# Swapping residues in a nanobody against a ketopantoate reductase domain

The target is the ketopantoate reductase N-terminal domain-containing protein from Tersicoccus phoenicis.

Target sequence: MPEGMTFKKRKIAVLGAGVIGQVYAARLHEAGADVTLLARGKRLAELQAHGVRYRCEYPGLEERIVPVPVADIAEPFEVDVVLVAVRSQDLRVALEAVARMGKPIVVTLMHLGGQRAELERTVDP

Starting nanobody, numbered sequentially rather than by an antibody scheme: DVQLQASGGGSVQAGGSLRLSCVASQNFPENVYMGWYRQVPGSQRERVALIAGKYTHYAGSVEGRFTISRDNAKNSIYLQMNNLKPEDSAVYYCRADAGGKYWGQGTQVTVSS

Structure prediction before any mutation:
């Protein structure tokens, strides 16, 4: 890092707490990223109680808990990047949330269909 | 049920410092956001600072002047408020988001010119 420069860690939101959102948020958290998973309703409460639970497909490997910070989708913060992991029917709610996040870089994950099936087997519920 | 008790408010001249404390009746996991909000009469409560584990978020108006911290051994969060301005005068509330939204009682901060 050049002398006299300071780099701030990017703040990342993962918008939507289905399987894709949970896996991405957990992976980013384990990599040391500043990430918050945005959820609502029952899913928010469940994630606050037990974090993201990885379900292991291989015998002898144990389920693990990743304590990803979670927050209510209705009350988002300003972030630098938002990963949109909602289904198309939820897009209007997602856009309203993004509007409250400042001017983040928006990355959509809705086109990862092949990876979705594999991810669903690695995340318990 | 969760109970939160906020303290540390008071009167101070502009440029001064105060430290707010909030003690929770139970320990919260690190993935649960706790934070501080403030309210001026006639306005909605505004978010001031949030913390979950090592992750913090601040309102732009307080960034660089306020620091939120958490002591899990004491079930507490703190707000160190430096370089206080008259516009920081408000009732400050602590909050936890853990299966529900839990609020502490407010503590008054008054900053005089």
């Amino acid at each position: 890092m050049p002398e006299g420069m300071t780099f701030k860690k990017r703040k990342i939101a993962v918008l939507g707490a289905g399987v894709i959102g949970q896996v991405y948020a957990a992976r980013l958290h384990e990599a040391g990223a500043d990430v918050t998973l945005l959820a609502r309703g029952k899913r928010l409460a469940e994630l606050q109680a037990h974090g993201v639970r990885y379900r292991c497909e291989y015998p002898g490997l144990e389920e693990r808990i990743v304590p990803v910070p979670v927050a209510d989708i209705a009350e988002p913060f300003e972030v630098d990047v938002v990963l949109v992991a909602v289904r198309s029917q939820d897009l209007r709610v997602a856009l309203e949330a993004v509007a409250r996040m400042g001017k983040p870089i928006v990355v959509t994950l809705m086109h990862l269909g092949g990876q979705r099936a594999e991810l669903e087997r690695t995340v318990d519920p | 049920d969760v109970q939160l008790q906020a303290s540390g408010g008071g009167s101070v001249q502009a440029g001064g410092s105060l430290r707010l404390s909030c003690v929770a009746s139970q320990n919260f996991p690190e993935n649960v956001y706790m934070g501080w909000y403030r309210q001026v009469p006639g306005s909605q409560r505004e978010r001031v600072a949030l913390i979950a584990g090592k992750y913090t978020h601040y309102a732009g108006s307080v960034e660089g002047r306020f620091t939120i911290s958490r002591d899990n051994a004491k079930n507490s969060i703190y707000l160190q408020m430096n370089n206080l301005k008259p516009e920081d005068s408000a009732v400050y509330y602590c909050r936890a988001d853990a299966g529900g939204k839990y609020w502490g009682q407010g503590t008054q901060v008054t900053v005089s010119s």

Every structure and effect on binding here is a computational prediction, not a measurement.

## Design 1: Val32→Thr

Problem: In the starting nanobody, our first template, CDR1 residue Val32 only grazes target Gln48. How does Val32→Thr change predicted affinity?

Solution: Predicted affinity falls sharply, and no reliable complex emerges. So slight a contact cannot explain this; perhaps valine supports the loop's shape. The template keeps Val32.

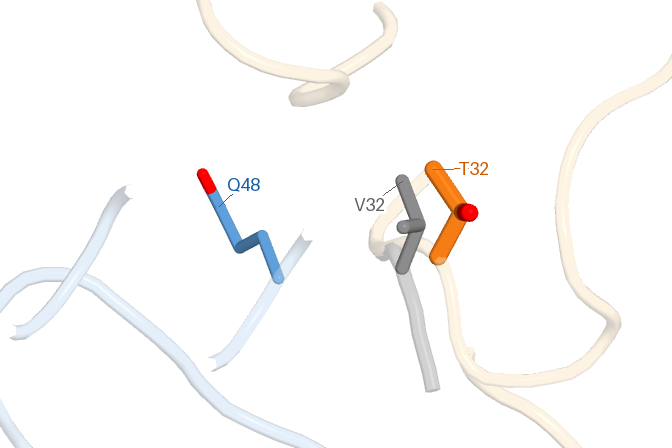
Val32→Thr overlaid on the template's pose near target Gln48, with the old side chain gray, the new one orange and target residues blue. Dashes in these pictures mark polar contacts in a single prediction; the text goes by what most predictions agree on, which may be fewer bonds.

## Design 2: Asp97→Asn

Problem: Binder Asp97, in CDR3, hydrogen-bonds through its backbone to target Gln48 and lies near the like-charged target Glu75. Would Asp97→Asn loosen the grip?

Solution: Yes, the predicted grip loosens, so Asp97 stays. The backbone bond survives and CDR1 adds contacts, but binder Gly99 and Lys101 lose their links to target Gln48 and Asp72, respectively. Such losses may outweigh any relief of repulsion.

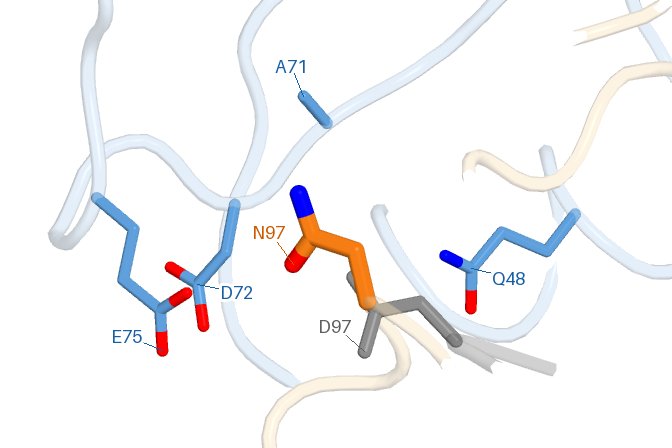
Asp97→Asn with target Gln48, Asp72 and Glu75.

## Design 3: Tyr33→Lys

Problem: Binder Tyr33, in CDR1, hydrogen-bonds to target Thr36 and nestles against it and target Pro69, Val70, Ala71 and Phe77. How does Tyr33→Lys affect the thermodynamic favourability of binding?

Solution: Computed favourability drops steeply, and the swap is discarded. The binder finds no convincing placement, probably because a flexible, charged chain replaces a ring on a largely nonpolar patch.

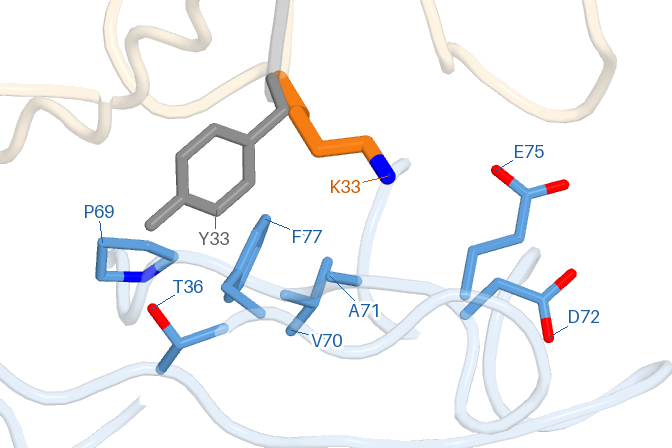
Tyr33→Lys overlaid on the template's pose, with target Thr36, Pro69 and Phe77.

## Design 4: His57→Lys

Problem: Binder His57, in CDR2, rests against target Lys11 and Phe77. Gain, loss or no change from His57→Lys?

Solution: A large loss in predicted binding, so the template stands. The docking becomes uncertain, possibly because the new positive charge repels target Lys11.

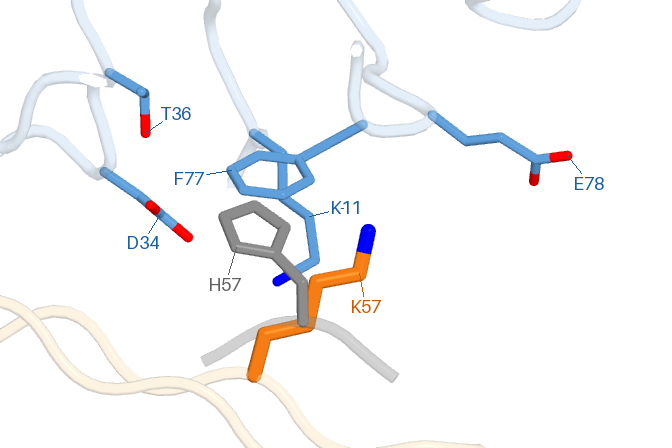
His57→Lys with target Lys11, Phe77 and Glu78.

## Design 5: Tyr55→His and Ala98→Tyr

Problem: Binder Tyr55, in CDR2, touches target His29, Ala33, Asp34 and Pro69, hydrogen-bonding to His29 and the Ala33 backbone. Binder Ala98, in CDR3, just brushes target Gln48. What happens to predicted affinity with Tyr55→His and Ala98→Tyr together?

Solution: Predicted affinity rises, and this design becomes the template. His55 keeps to target Asp34 and Pro69, now hydrogen-bonding to Asp34, while Tyr98 leans on target Gln48. Binder Asn31 adds a bond to the backbone of target Val68. Either swap, or both, could be responsible.

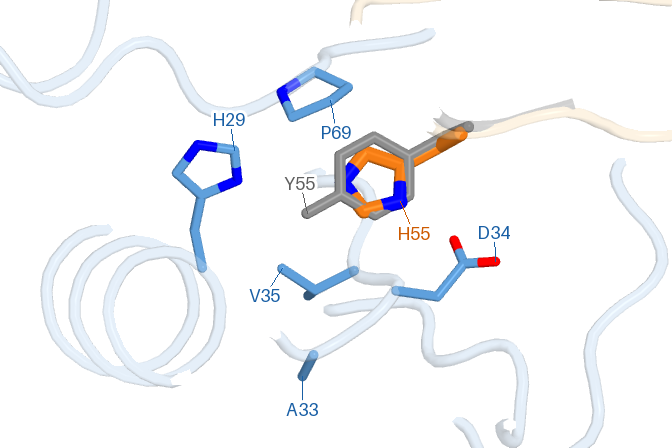
Tyr55→His with target His29, Ala33, Asp34 and Pro69.

## Design 6: Tyr98→Asn

Problem: Binder Tyr98 now lies against target Gln48. Would a Tyr98→Asn variant lose its grip?

Solution: No, the predicted grip stays about the same, and the template keeps Tyr98. Asparagine scarcely reaches Gln48, suggesting that the ring's contact there contributes little.

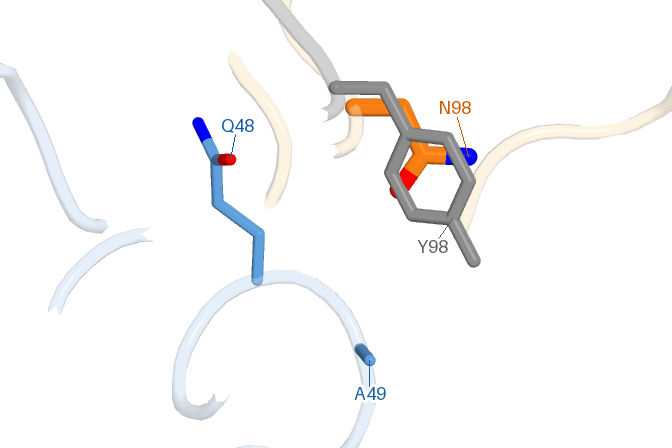
Tyr98→Asn with target Gln48 and Ala49.

## Design 7: His57→Tyr and Asp97→Gln

Problem: Binder His57 touches target Lys11 and Phe77, while binder Asp97 bonds to target Gln48 near target Glu75. How do His57→Tyr and Asp97→Gln affect the favourability of binding?

Solution: Computed favourability is essentially unaffected, and neither swap is kept. Tyr57 meets target Phe77 and Glu78, and Gln97 retains the backbone bond, but binder Lys101 loses its salt bridges to target Asp72 and Glu75. Gains and losses may cancel.

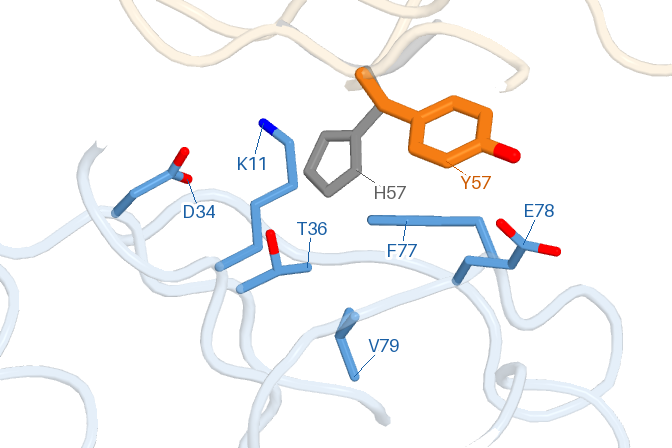
His57→Tyr with target Lys11, Phe77 and Glu78.

## Design 8: Tyr98→Phe

Problem: Binder Tyr98 contacts target Gln48. Gain, loss or no change from Tyr98→Phe, which removes its hydroxyl?

Solution: No real change in predicted binding, so Tyr98 remains. Phenylalanine covers target Gln48 and Ala49, and the hydroxyl appears dispensable.

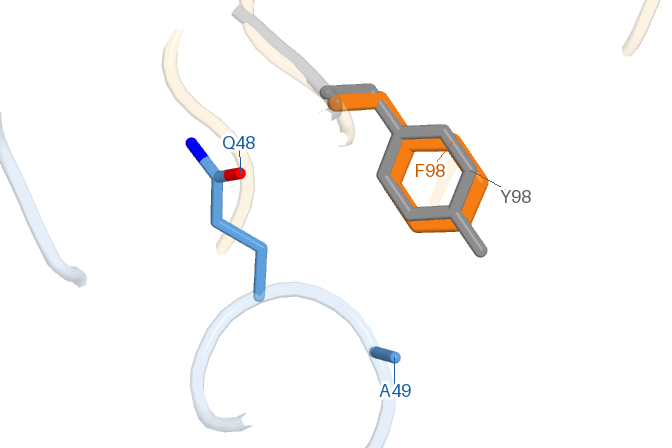
Tyr98→Phe with target Gln48 and Ala49.

## Design 9: Tyr33→Met

Problem: Binder Tyr33 bonds to target Thr36 within the patch around target Pro69 and Phe77. How does predicted affinity respond to Tyr33→Met?

Solution: Predicted affinity plunges, leaving no trustworthy bound arrangement, and Tyr33 stays. Since nonpolar methionine fails as lysine does, the site probably needs the flat ring, its hydroxyl or both.

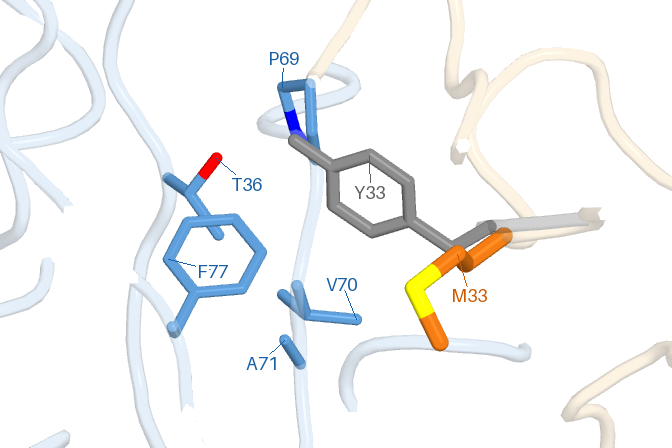
Tyr33→Met overlaid on the template's pose, with target Thr36, Pro69 and Phe77.

## Design 10: Lys101→Phe

Problem: Binder Lys101, in CDR3, forms salt bridges with target Asp72 and Glu75. Would Lys101→Phe weaken the grip?

Solution: Yes, the predicted grip loosens greatly, and the swap is dropped. No dependable complex is modelled, plausibly because an uncharged ring cannot pair with the two carboxylates.

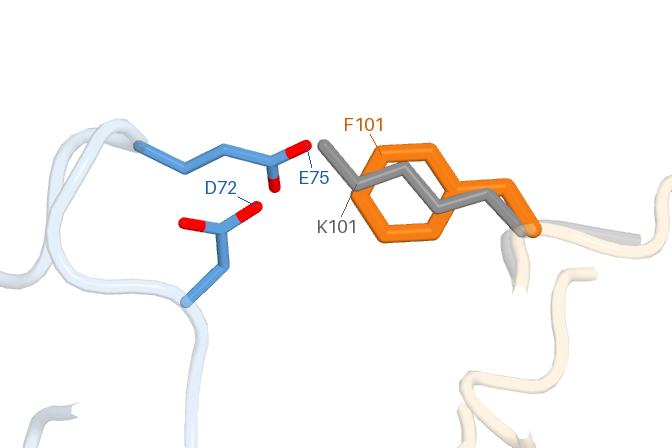
Lys101→Phe overlaid on the template's pose, with target Asp72 and Glu75.

## Design 11: His57→Asn

Problem: Binder His57 still sits against target Lys11 and Phe77. What does His57→Asn do to the favourability of binding?

Solution: Computed favourability goes up, giving a new template. Asn57 keeps target Phe77 and hydrogen-bonds to the backbone of target Glu78. The binder's framework joins in: Tyr37 bonds to target Glu75, while Arg47 forms a salt bridge and Gly60 a backbone bond with target Glu78. The small, neutral amide may let this face settle closer.

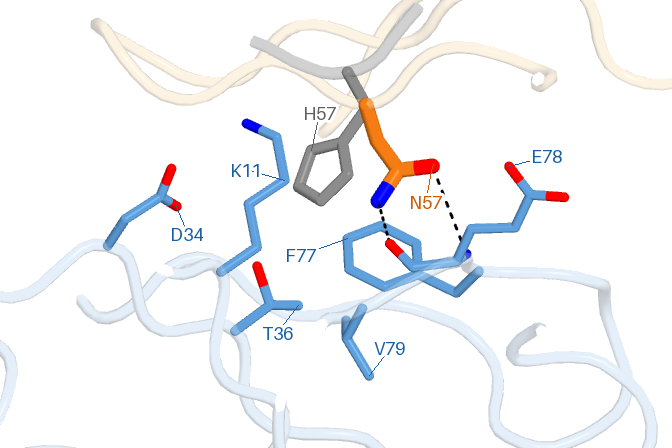
His57→Asn with target Lys11, Phe77 and Glu78.

## Design 12: Gly99→Arg

Problem: Binder Gly99, in CDR3, makes a backbone hydrogen bond to target Gln48. Gain, loss or no change from Gly99→Arg?

Solution: A heavy loss in predicted binding, so Gly99 stays. Arginine preserves that bond, but binder Tyr37, Arg47 and Gly60 lose hydrogen bonds to target Glu75, Pro76 and Glu78, respectively. Added bulk or reduced backbone freedom may shift how the binder sits.

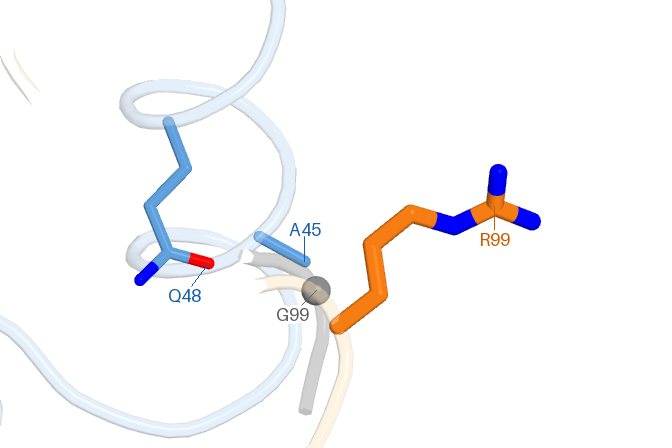
Gly99→Arg with target Ala45 and Gln48.

## Design 13: Tyr98→Gly

Problem: In this template, binder Tyr98 only skims target Gln48 and Ala49. How does Tyr98→Gly alter predicted affinity?

Solution: Predicted affinity falls a long way, and the template is unchanged. Gly98 makes no lasting contact, binder Ala52 leaves target Pro69, and binder Lys101 leaves target Asp72. Glycine may make CDR3 too flexible.

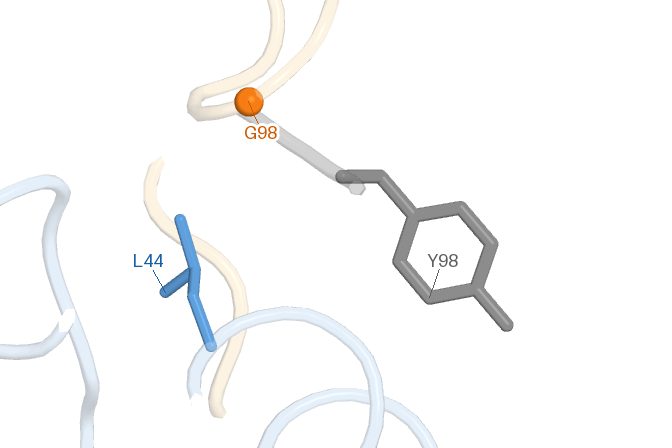
Tyr98→Gly near target Leu44, with the template overlaid on the new pose.

## Design 14: Tyr98→Asp

Problem: Given binder Tyr98's faint contact with target Gln48 and Ala49, would Tyr98→Asp cost any grip?

Solution: Yes, the predicted grip is far looser, so Tyr98 is retained. Aspartate grazes target Leu44 and Gln48, and binder Lys101 fits less closely against target Asp72. Similarly sized asparagine is tolerated on an earlier template, so the negative charge may be to blame.

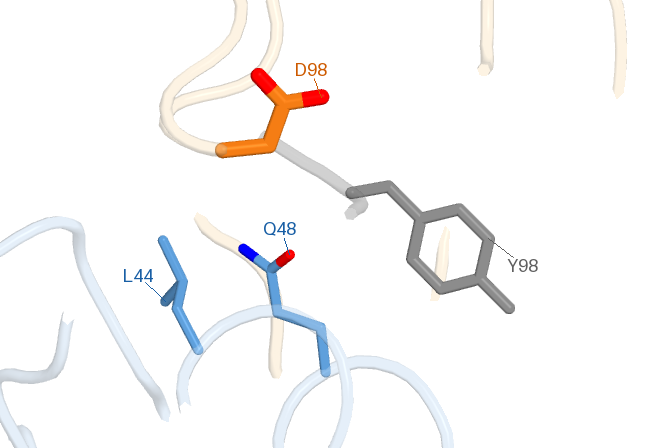
Tyr98→Asp near target Leu44 and Gln48, with the template overlaid on the new pose.

## Design 15: Asn31→Gln

Problem: Binder Asn31, in CDR1, hydrogen-bonds to the backbone of target Leu47, touches target Pro67 and pairs backbone to backbone with target Val70. How is the favourability of binding affected by Asn31→Gln?

Solution: Computed favourability goes up, and Gln31 enters the template. It keeps the Pro67 and Val70 contacts but trades Leu47 for target Gln48, resting against it and bonding to its backbone. Binder Glu30 also meets target Pro67. The extra methylene seems to place the amide better.

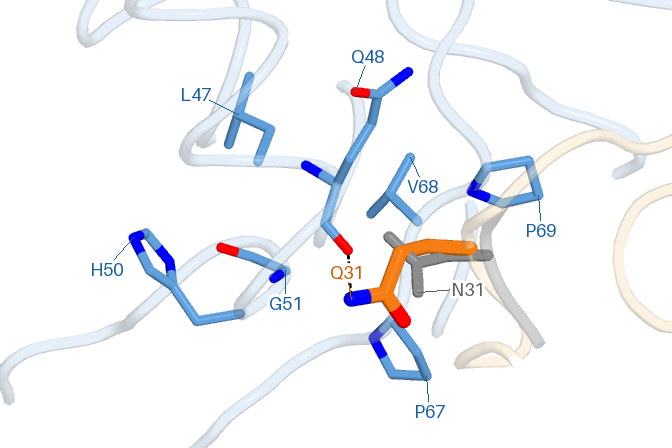
Asn31→Gln with target Leu47, Gln48 and Pro67.

## Design 16: Gln31→Ile

Problem: Binder Gln31 engages target Gln48, Pro67 and Val70. Gain, loss or no change from Gln31→Ile?

Solution: A large predicted loss, so Gln31 stays. Isoleucine adds contacts with target Val68 and Pro69 but forfeits the hydrogen bond to Gln48, and binder Glu30 and Ala52 lose their packing. Extra nonpolar contact apparently cannot replace a well-placed amide.

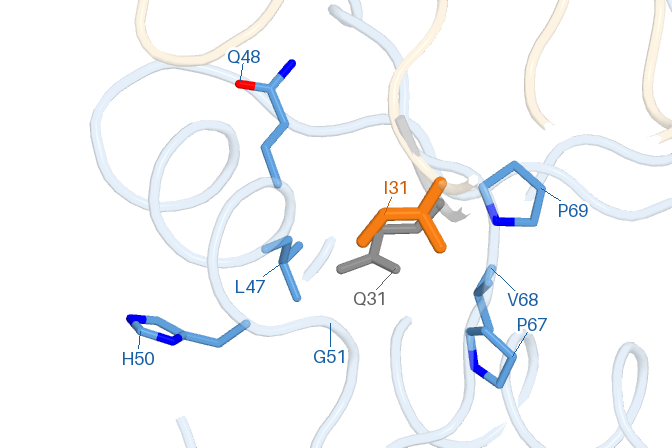
Gln31→Ile with target Gln48, Pro67, Val68 and Pro69.

## Design 17: Tyr98→Thr

Problem: Binder Tyr98 rests on target Gln48 in the current template. What change in predicted affinity follows Tyr98→Thr?

Solution: Predicted affinity drops sharply, with no credible docking, and the swap is set aside. The lost contact alone does not explain this; threonine's branching next to the backbone may disturb CDR3.

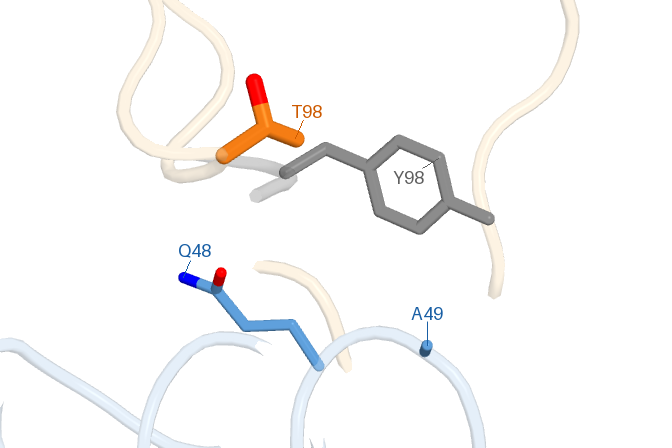
Tyr98→Thr overlaid on the template's pose, with target Gln48 and Ala49.

## Design 18: Lys101→Ser

Problem: Binder Lys101 bridges target Asp72 and Glu75. Would the grip slacken with Lys101→Ser?

Solution: Yes, the predicted grip slackens severely, and Lys101 is kept. The binder's position becomes uncertain. Small, polar serine fails like bulky phenylalanine, which points to a need for lysine's charge and reach.

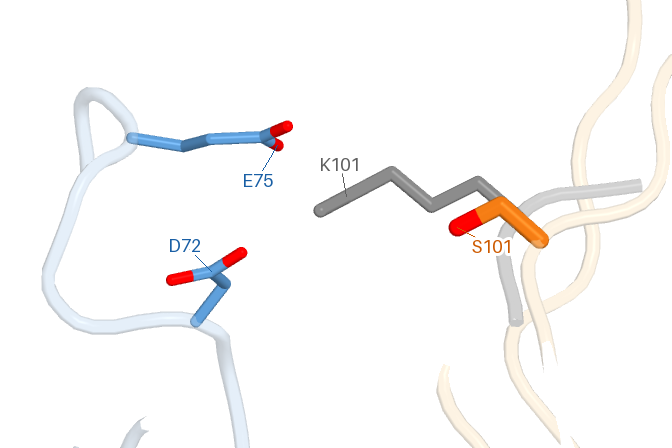
Lys101→Ser overlaid on the template's pose, with target Asp72 and Glu75.

## Design 19: Glu30→Thr and Gln31→Asn

Problem: Binder Glu30 and Gln31 both touch target Pro67, and Gln31 bonds to the backbone at target Gln48 and Val70. How do Glu30→Thr and Gln31→Asn affect the favourability of binding?

Solution: Computed favourability goes down steeply, and neither swap is kept. Thr30 has no persistent contact, and Asn31 returns to the backbone of target Leu47. Undoing the gain of design 15 probably contributes, but threonine's share is not isolated.

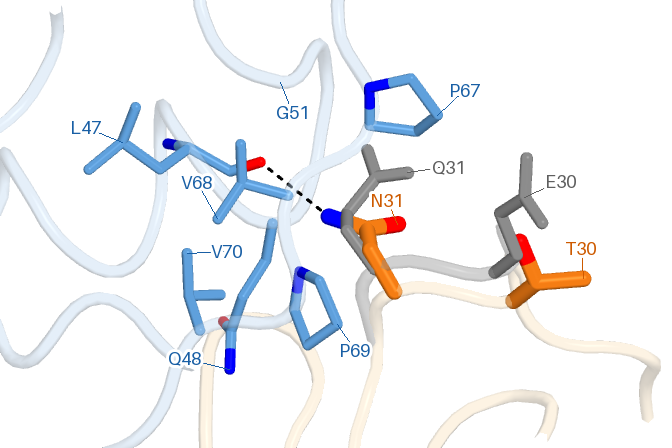
Glu30→Thr and Gln31→Asn with target Leu47, Gln48, Pro67 and Val70.

## What the predictions favour

The best overall is design 15, carrying Asn31→Gln, Tyr55→His, His57→Asn and Ala98→Tyr. Its predicted binding is far better than the starting nanobody's, and its interface is modelled with confidence.

Final sequence: DVQLQASGGGSVQAGGSLRLSCVASQNFPEQVYMGWYRQVPGSQRERVALIAGKHTNYAGSVEGRFTISRDNAKNSIYLQMNNLKPEDSAVYYCRADYGGKYWGQGTQVTVSS

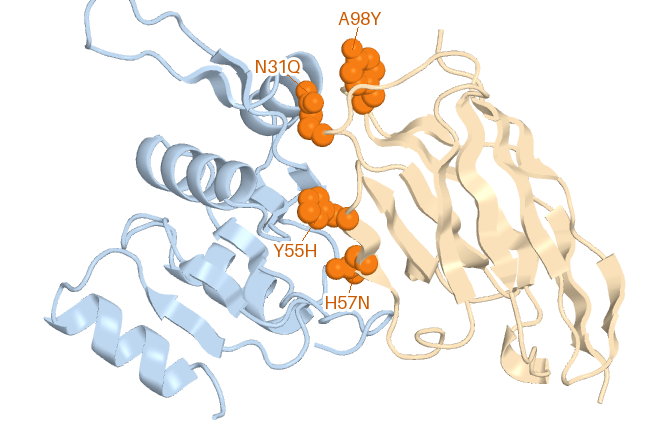
The final complex, with the target pale blue, the binder pale orange and side chains that differ from the start as orange spheres.

The predictions favour two anchors on the binder: Tyr33 on the target patch around Thr36, Pro69 and Phe77, and a long, positive Lys101 beside target Asp72 and Glu75. They also favour neutral amides that reach the target's backbone, with Gln31 bonding to target Gln48 and Asn57 to target Glu78. Binder His55 offers a hydrogen bond to target Asp34, though its benefit is never tested alone.

In the binder's CDR3, the predictions favour keeping Asp97 and Gly99, whose backbones hold target Gln48. Position 98 accepts tyrosine, phenylalanine or asparagine but, on the templates tried, not glycine, aspartate or threonine. Elsewhere on the binder, they argue against threonine at 32, isoleucine at 31, lysine at 57, and giving up either the tyrosine at 33 or the positive charge at 101.